Nanobody substitutions against a muconolactone isomerase domain-containing protein

The surface this nanobody covers has two sides: a helix with exposed hydrophobic side chains, and a loop offering polar groups and a proline ring. Nonpolar residues, mostly from strands, complete the patch. The target is a bacterial muconolactone isomerase domain-containing protein. All structures and outcomes here are computed, and none has been confirmed by experiment.

Target sequence: MQILAVSKVAQGATMEKVSEHGPHEVKHTMEAYLDGKIRNFWFQVNRPGVVFILECENEDEARSILNEQPFVDVGLMEFDVFPLQPLLPFGTLIGRKLAF

Starting nanobody: QVQLVESGGGLVQAGDSLRLSCAASGRSFSLYGMGWFRQALGKEREFVAVISGNGDWTYYTDSVKGRFTISRDNAKNTVYLQMNSLKPEDTAVYYCARKDRPLGYFFYEPDEYDYWGQGTQVTVSS

Predicted complex (target, then binder):
Amino acid sequence: MQILAVSKVAQGATMEKVSEHGPHEVKHTMEAYLDGKIRNFWFQVNRPGVVFILECENEDEARSILNEQPFVDVGLMEFDVFPLQPLLPFGTLIGRKLAF
Amino acid sequence: QVQLVESGGGLVQAGDSLRLSCAASGRSFSLYGMGWFRQALGKEREFVAVISGNGDWTYYTDSVKGRFTISRDNAKNTVYLQMNSLKPEDTAVYYCARKDRPLGYFFYEPDEYDYWGQGTQVTVSS
């Protein structure tokens, strides 16, 4: 399933800590993308942070994946997660079978 | 073309206040984050403060936190730096900069900014 993950940088984050862990955060994000755990990633426009679309089985797995991020591990960043499902009404509009 | 013009610099005494302004030309000012940097004689340009395009998020380097306030007026295409309780170590040329990329993690790096003003001198005597 796909899960939306929206981050915010922690209030106690400093430029020193971001500089120290930033290269590892970027590398880990790229590795998670290549491993198929992260399907999409964006920066937020009006605050520091990212938005991920995760590919995993459930919210517990999503949290496990996110807790492996260096910024999360050292307390620089936090995520809110939102499990997703397809817009089933679109299936009705185009004559496709609805899933229950 | 984007042009950034700083003003409001000058010579002041320690403990004084000063307000810098940066007038921006170009379209869509409210889409872009704005930053203030400073460069003291013989030193590299260092981050001071940043504000998001909509003004809702700000961040300050530790040495100015609680003394400096960054703000913006998107109707006037202007960003401000209010500098209170000035110290001799605040003496520098102050630069306004525009960030065309998302804020990201590294908003304090000069290389993340796409346009720069000419700078305005701030001198704080003891």

In the starting model, the binder's CDR2 meets the loop. S52, G53 and N54 hydrogen-bond to target N46, and W57 lies against target R47 and P48. Binder Y59 bonds to the backbone of target A13 and M15, while framework F47 touches that methionine. In CDR3, P102 meets target F43, L103 and F107 rest on the loop, and F106 and Y108 cover the helix. Binder Y105 reaches target E25, F43, V50, F71 and M77. This design is the initial running best.

Trial 1 is F106→D, which, per the model, probably impairs recognition of the target. The phenylalanine lies on target V18 and G22, whereas the aspartate variant has no reliably placed complex. A likely reason is that a short, charged side chain loses water against this nonpolar stretch and gets little in return.

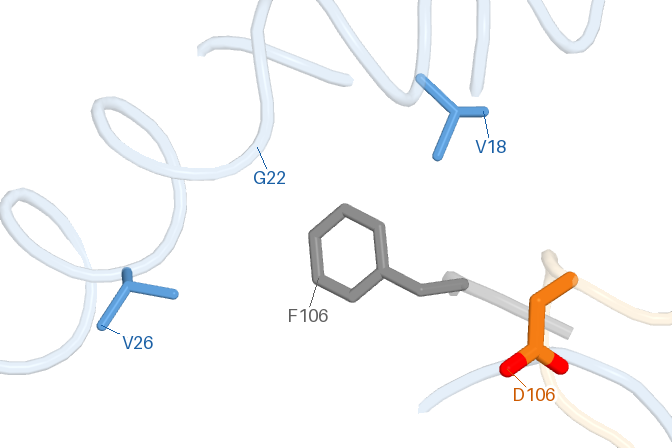
F106→D beside target V18, G22 and V26, with the old side chain gray, the new one orange and target residues blue. Each close-up shows one of several predicted models, with close polar atoms joined by dashes; the discussion ignores those that don't recur across predictions.

Trial 2 is F106→T, with no effect on affinity expected. Threonine gives up the ring's contacts and only grazes target S19. Binder Y105 trades target E25 and V50 for V18, P48 and G49, which may compensate. The running best keeps F106.

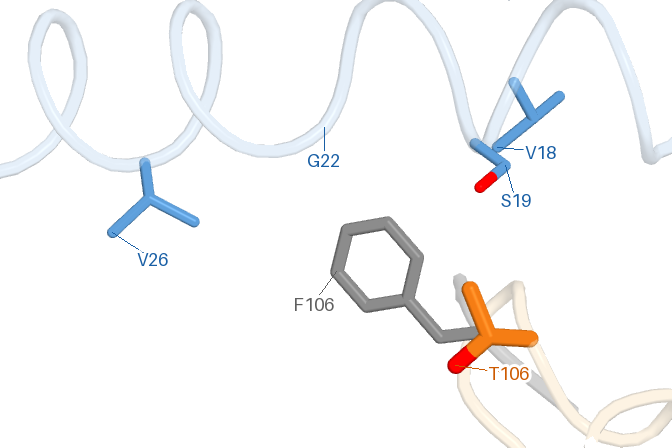
F106→T with target V18, S19, G22 and V26.

Should the binder carry L103→K, as in trial 3, its affinity is predicted to fall sharply. The leucine rests on target R47 and P48, and with lysine the model cannot settle on a binding mode. Putting a positive charge beside an arginine while removing a branched hydrophobic group plausibly costs twice.

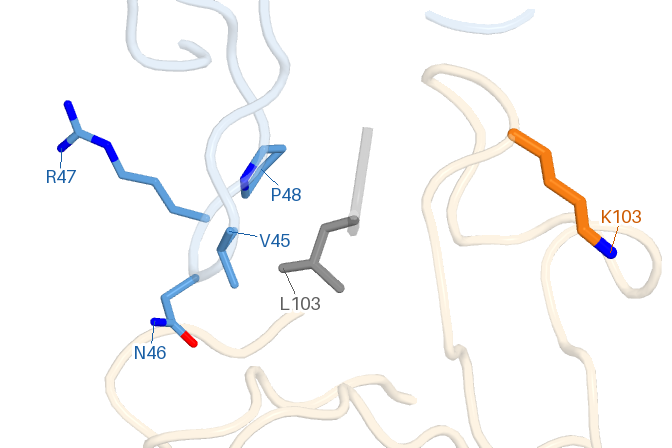
L103→K laid onto the earlier design's pose, with target V45, N46, R47 and P48.

Per the model, F106→K in trial 4 probably leaves recognition intact. Lysine only brushes target V18 and S19, but binder Y59 gains a hydrogen bond to target E16, and Y105 picks up target M15 and V18. Unlike aspartate, lysine may be long enough to hold its charge out in solvent. The starting design stays.

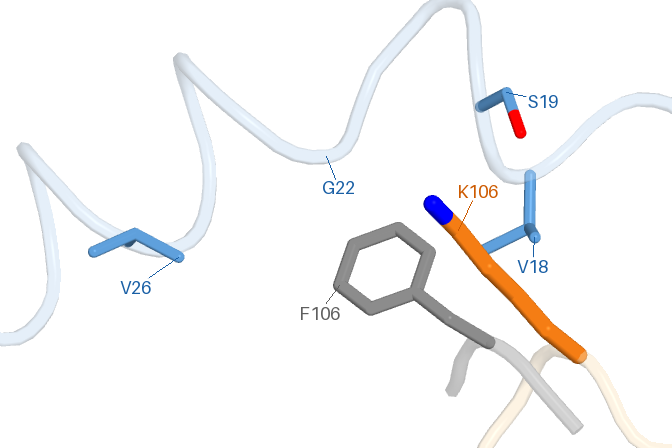
F106→K with target V18, S19, G22 and V26.

Trial 5 makes W57→F in CDR2, with no expected effect on affinity. The smaller ring covers target R47 and P48 just as tryptophan does, so the full indole seems unnecessary for that contact. The substitution is not kept.

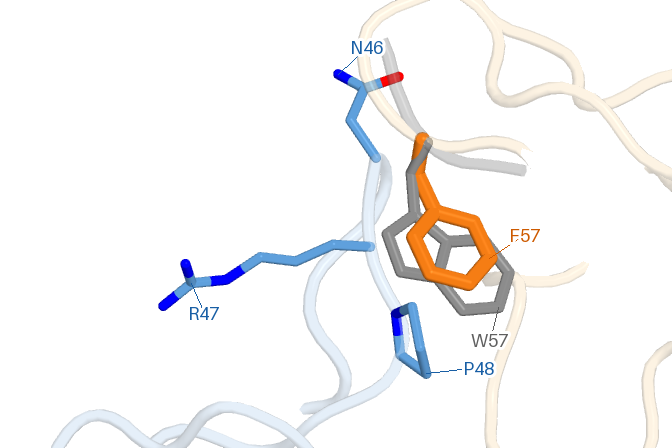
W57→F with target N46, R47 and P48.

With L103→Q in trial 6, predicted affinity falls. The leucine's contact with target R47 and P48 gives way to a complex too uncertain to read. Glutamine is neutral, which suggests that losing hydrophobic character is costly in itself and that lysine's charge adds to the penalty.

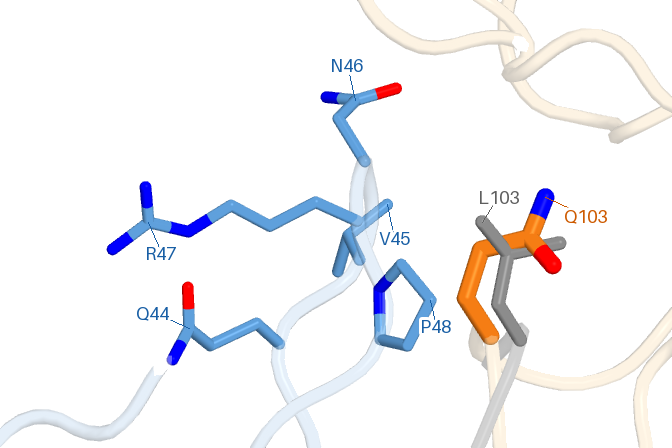
L103→Q with the target loop from Q44 to P48.

Trial 7 is W57→Y, which, per the model, probably enhances recognition. Tyrosine sits on the same target R47 and P48, and aromatic faces generally suit both arginine and proline. Since phenylalanine brings no gain, the hydroxyl may matter, though no new hydrogen bond explains it. Y57 enters the running best.

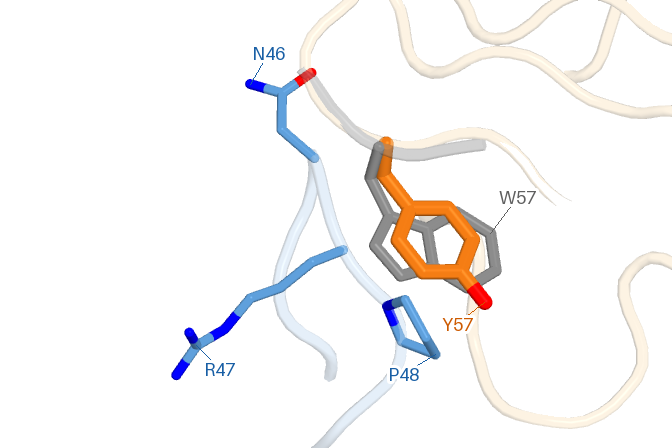
W57→Y with target N46, R47 and P48.

Trial 8 combines Y57→D/F106→Q, and the predicted effect on affinity is strongly detrimental. In the running best, Y57 covers target R47 and P48, and F106 covers target V18, G22 and V26. Without the two rings, no dependable pose emerges. Both sides of the site are affected, so the blame cannot be divided.

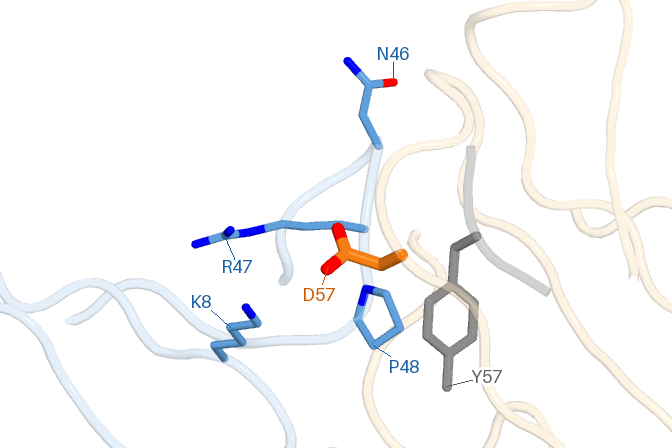
Y57→D with target K8, N46, R47 and P48.

Should the binder carry Y57→H/F106→L, as in trial 9, its modelled affinity drops steeply. The same loop and helix contacts are at stake, and the placement is again uncertain. Keeping a ring at one position and a hydrophobic group at the other is apparently not enough, although neither substitution is tested alone.

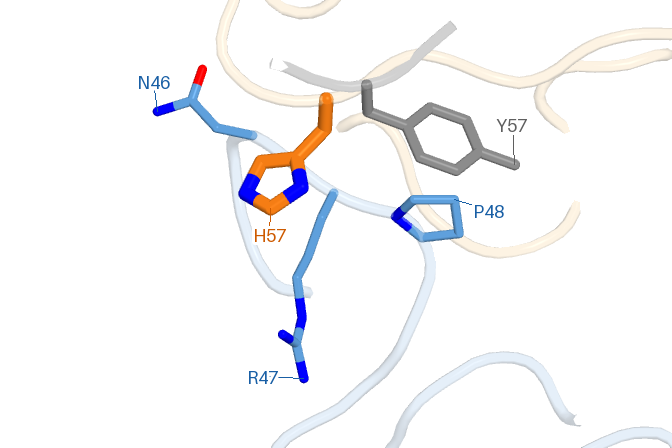
Y57→H with target N46, R47 and P48.

Per the model, F106→V in trial 10 probably impairs recognition. Valine contacts target M15 instead of V18, G22 and V26. Binder Y108 gains a bond to the backbone of that methionine, while Y59 loses both its bond and its packing there. Because similarly sized threonine is tolerated in the starting design, this rearrangement is a likelier cause than lost bulk.

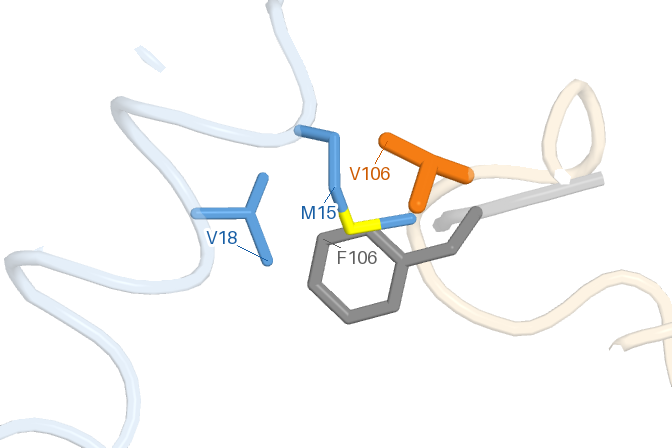
F106→V with target M15 and V18, the old binder laid onto the new pose.

Trial 11 is L103→I, with no effect on affinity expected. Leucine now touches only target R47, whereas isoleucine reaches N46, R47 and P48 and forms a backbone-to-backbone hydrogen bond with target V45. That tolerance fits a preference for aliphatic side chains, but the extra contacts bring no advantage and L103 stays.

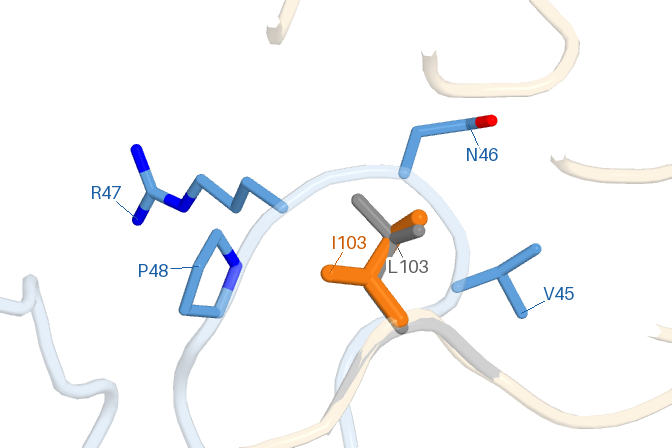
L103→I with target V45, N46, R47 and P48.

With Y108→L in trial 12, affinity is predicted to rise. Tyrosine lies on target M15 and V18, and leucine on M15 and E16. Binder Y59 now packs against target E16 and hydrogen-bonds to it, and Y105 takes over target V18 from F106, although binder F47 and L103 each lose a contact. The smaller side chain may let its neighbours fit the helix better. L108 is carried forward.

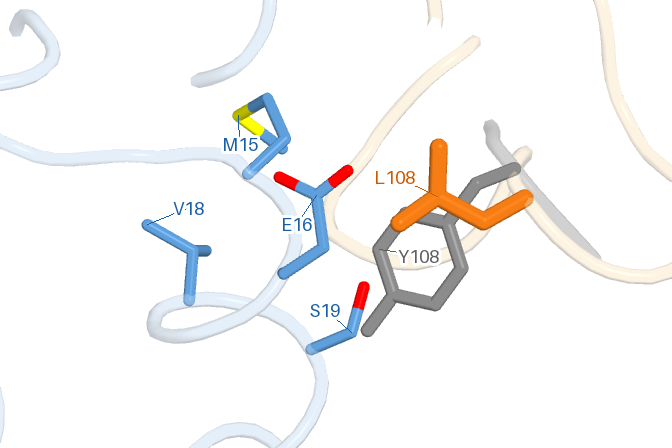
Y108→L with target M15, E16, V18 and S19.

Trial 13 makes R101→G/D111→K in CDR3 and, per the model, probably enhances recognition. Neither position has a consistent target contact before or after, so contacts do not explain the gain. Altered loop shape or charge distribution is possible, and neither substitution can be credited alone. Both join the running best.

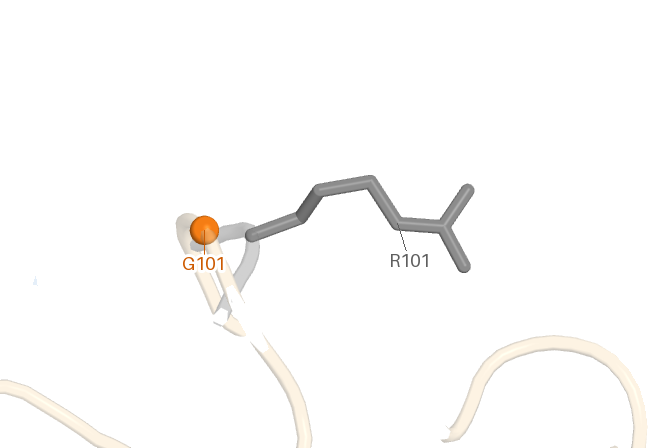
R101→G, with no target residue near enough to draw.

For N54→D in trial 14, no effect on affinity is expected. Like asparagine, aspartate touches and hydrogen-bonds to target N46, and it adds a salt bridge to target R47. Binder L103 also gains a backbone bond to target V45. The cost of desolvating the charges may cancel the benefit, and N54 stays.

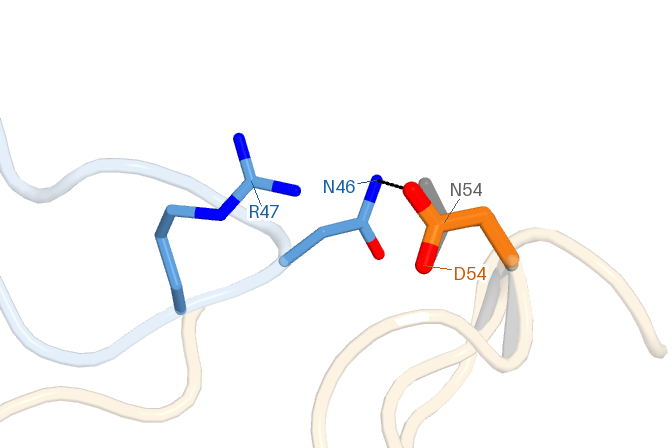
N54→D with target N46 and R47.

Should the binder carry S28→G/N54→D, as in trial 15, its predicted affinity holds steady. Position 28 in CDR1 makes no lasting target contact as either residue, and D54 again pairs with target R47. The glycine seems to add nothing, and neither substitution is kept.

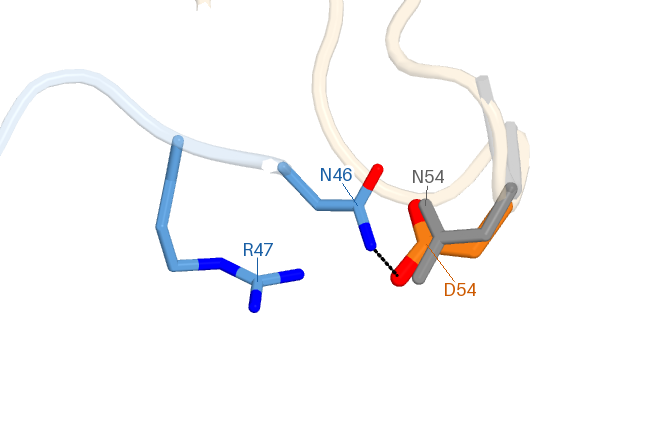
N54→D, one of the paired substitutions, with target N46 and R47.

Per the model, G33→A in trial 16 probably leaves recognition intact. Neither residue at this CDR1 position engages the target consistently, so the added methyl group appears to be accommodated without contributing. The running best is unchanged.

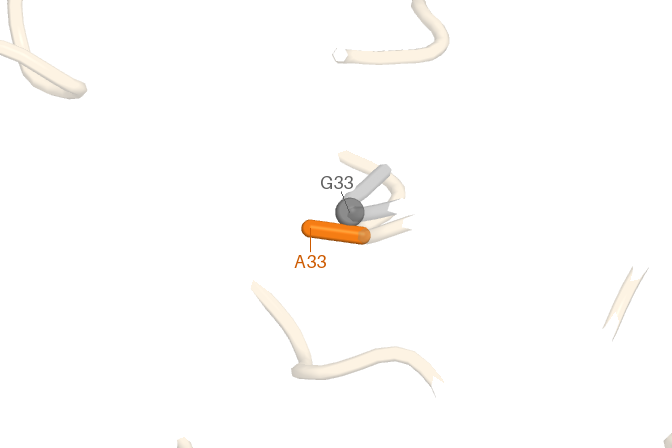
G33→A, with no target residue close enough to show.

Trial 17 is E109→L in CDR3, and its predicted effect on affinity is strongly detrimental. Glutamate only skims target S19, while leucine settles onto M15, V18 and S19, and the binder shifts. Some contacts form elsewhere, but G53 loses its bond to target N46, Y57 leaves target R47, and Y59 loses its bond to the target M15 backbone. The new hydrophobic contact seems to pull the binder out of a better arrangement.

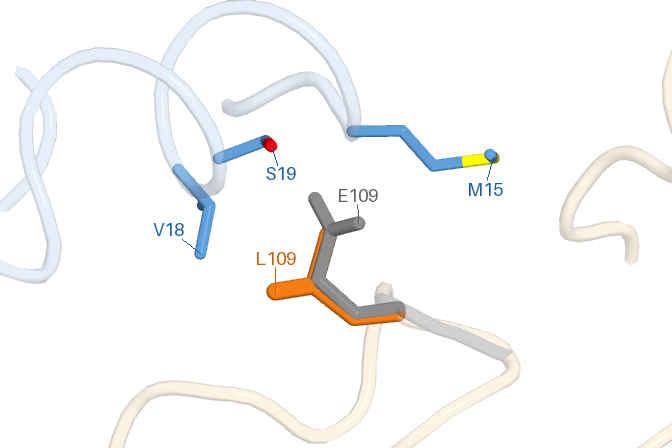
E109→L with target M15, V18 and S19, the old binder laid onto the new pose.

With L103→I on the current running best, trial 18, modelled affinity holds steady. Isoleucine again adds target N46, P48 and the V45 backbone bond to leucine's R47 contact. Meanwhile binder Y105 loses target E25 and V26, and F107 loses target P48, possibly an even trade. Leucine is retained.

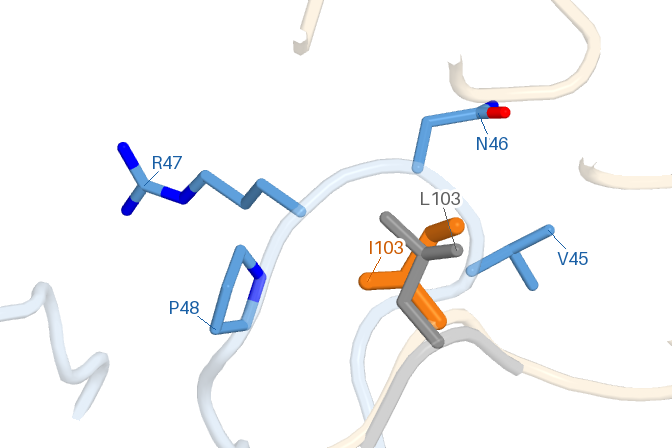
L103→I beside target V45, N46, R47 and P48.

Trial 19 pairs N54→D/E109→L and, per the model, probably impairs recognition severely. L109 again moves onto target M15, V18 and S19, the pose shifts, and the bonds from G53 to target N46 and from Y59 to target M15 disappear. D54 keeps its contact with target N46 but forms no salt bridge. The single substitutions point to L109 as the cause, and the pair is dropped.

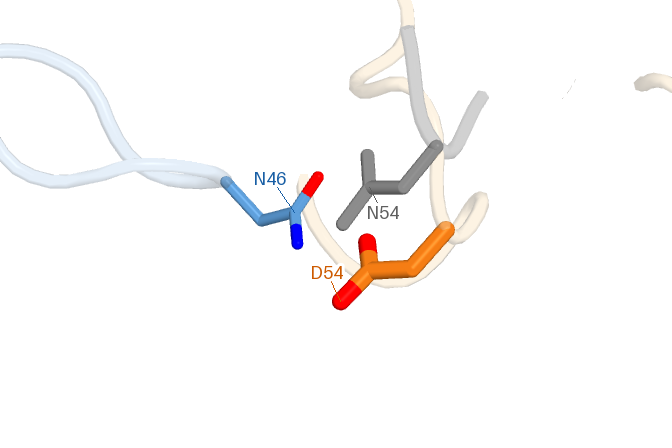
N54→D with target N46.

The best design overall carries W57→Y/R101→G/Y108→L/D111→K. It is predicted to bind far better than the start, with a confidently modelled interface.

Final sequence: QVQLVESGGGLVQAGDSLRLSCAASGRSFSLYGMGWFRQALGKEREFVAVISGNGDYTYYTDSVKGRFTISRDNAKNTVYLQMNSLKPEDTAVYYCARKDGPLGYFFLEPKEYDYWGQGTQVTVSS

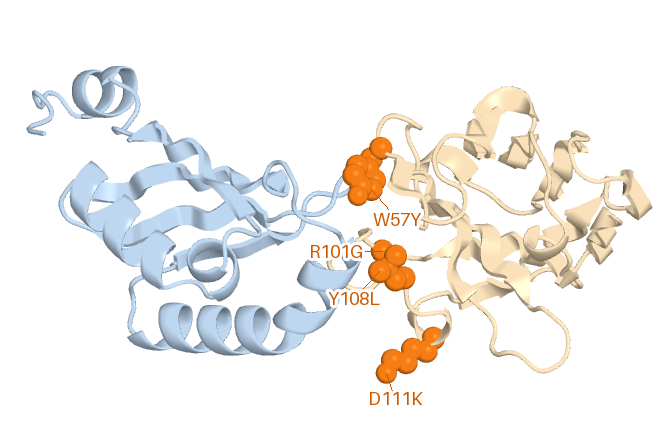
The final complex, with the target pale blue, the binder pale orange and the side chains that differ from the start as orange spheres.

On the target's loop, the predictions favor binder residues 52 to 54 holding target N46, tyrosine at 57 over target R47 and P48, and leucine or isoleucine at 103. Binder P102, Y105 and F107 supply much of the remaining packing, with Y105 against target F43, F71 and M77, though no alternatives are tested there. On the helix, they favor leucine over tyrosine at 108, alongside Y59 bonded to target M15 and E16. Phenylalanine at 106 is unbeaten, with threonine and lysine tolerated in the starting design. G101 and K111 are favored as a pair without steady target contact.

The predictions argue against lysine or glutamine at 103, aspartate or valine at 106, the tested double replacements of 57 and 106, and leucine in place of E109. An extra salt bridge or more packing does not reliably raise predicted affinity here, and the favored designs keep their hold on the loop and the helix together.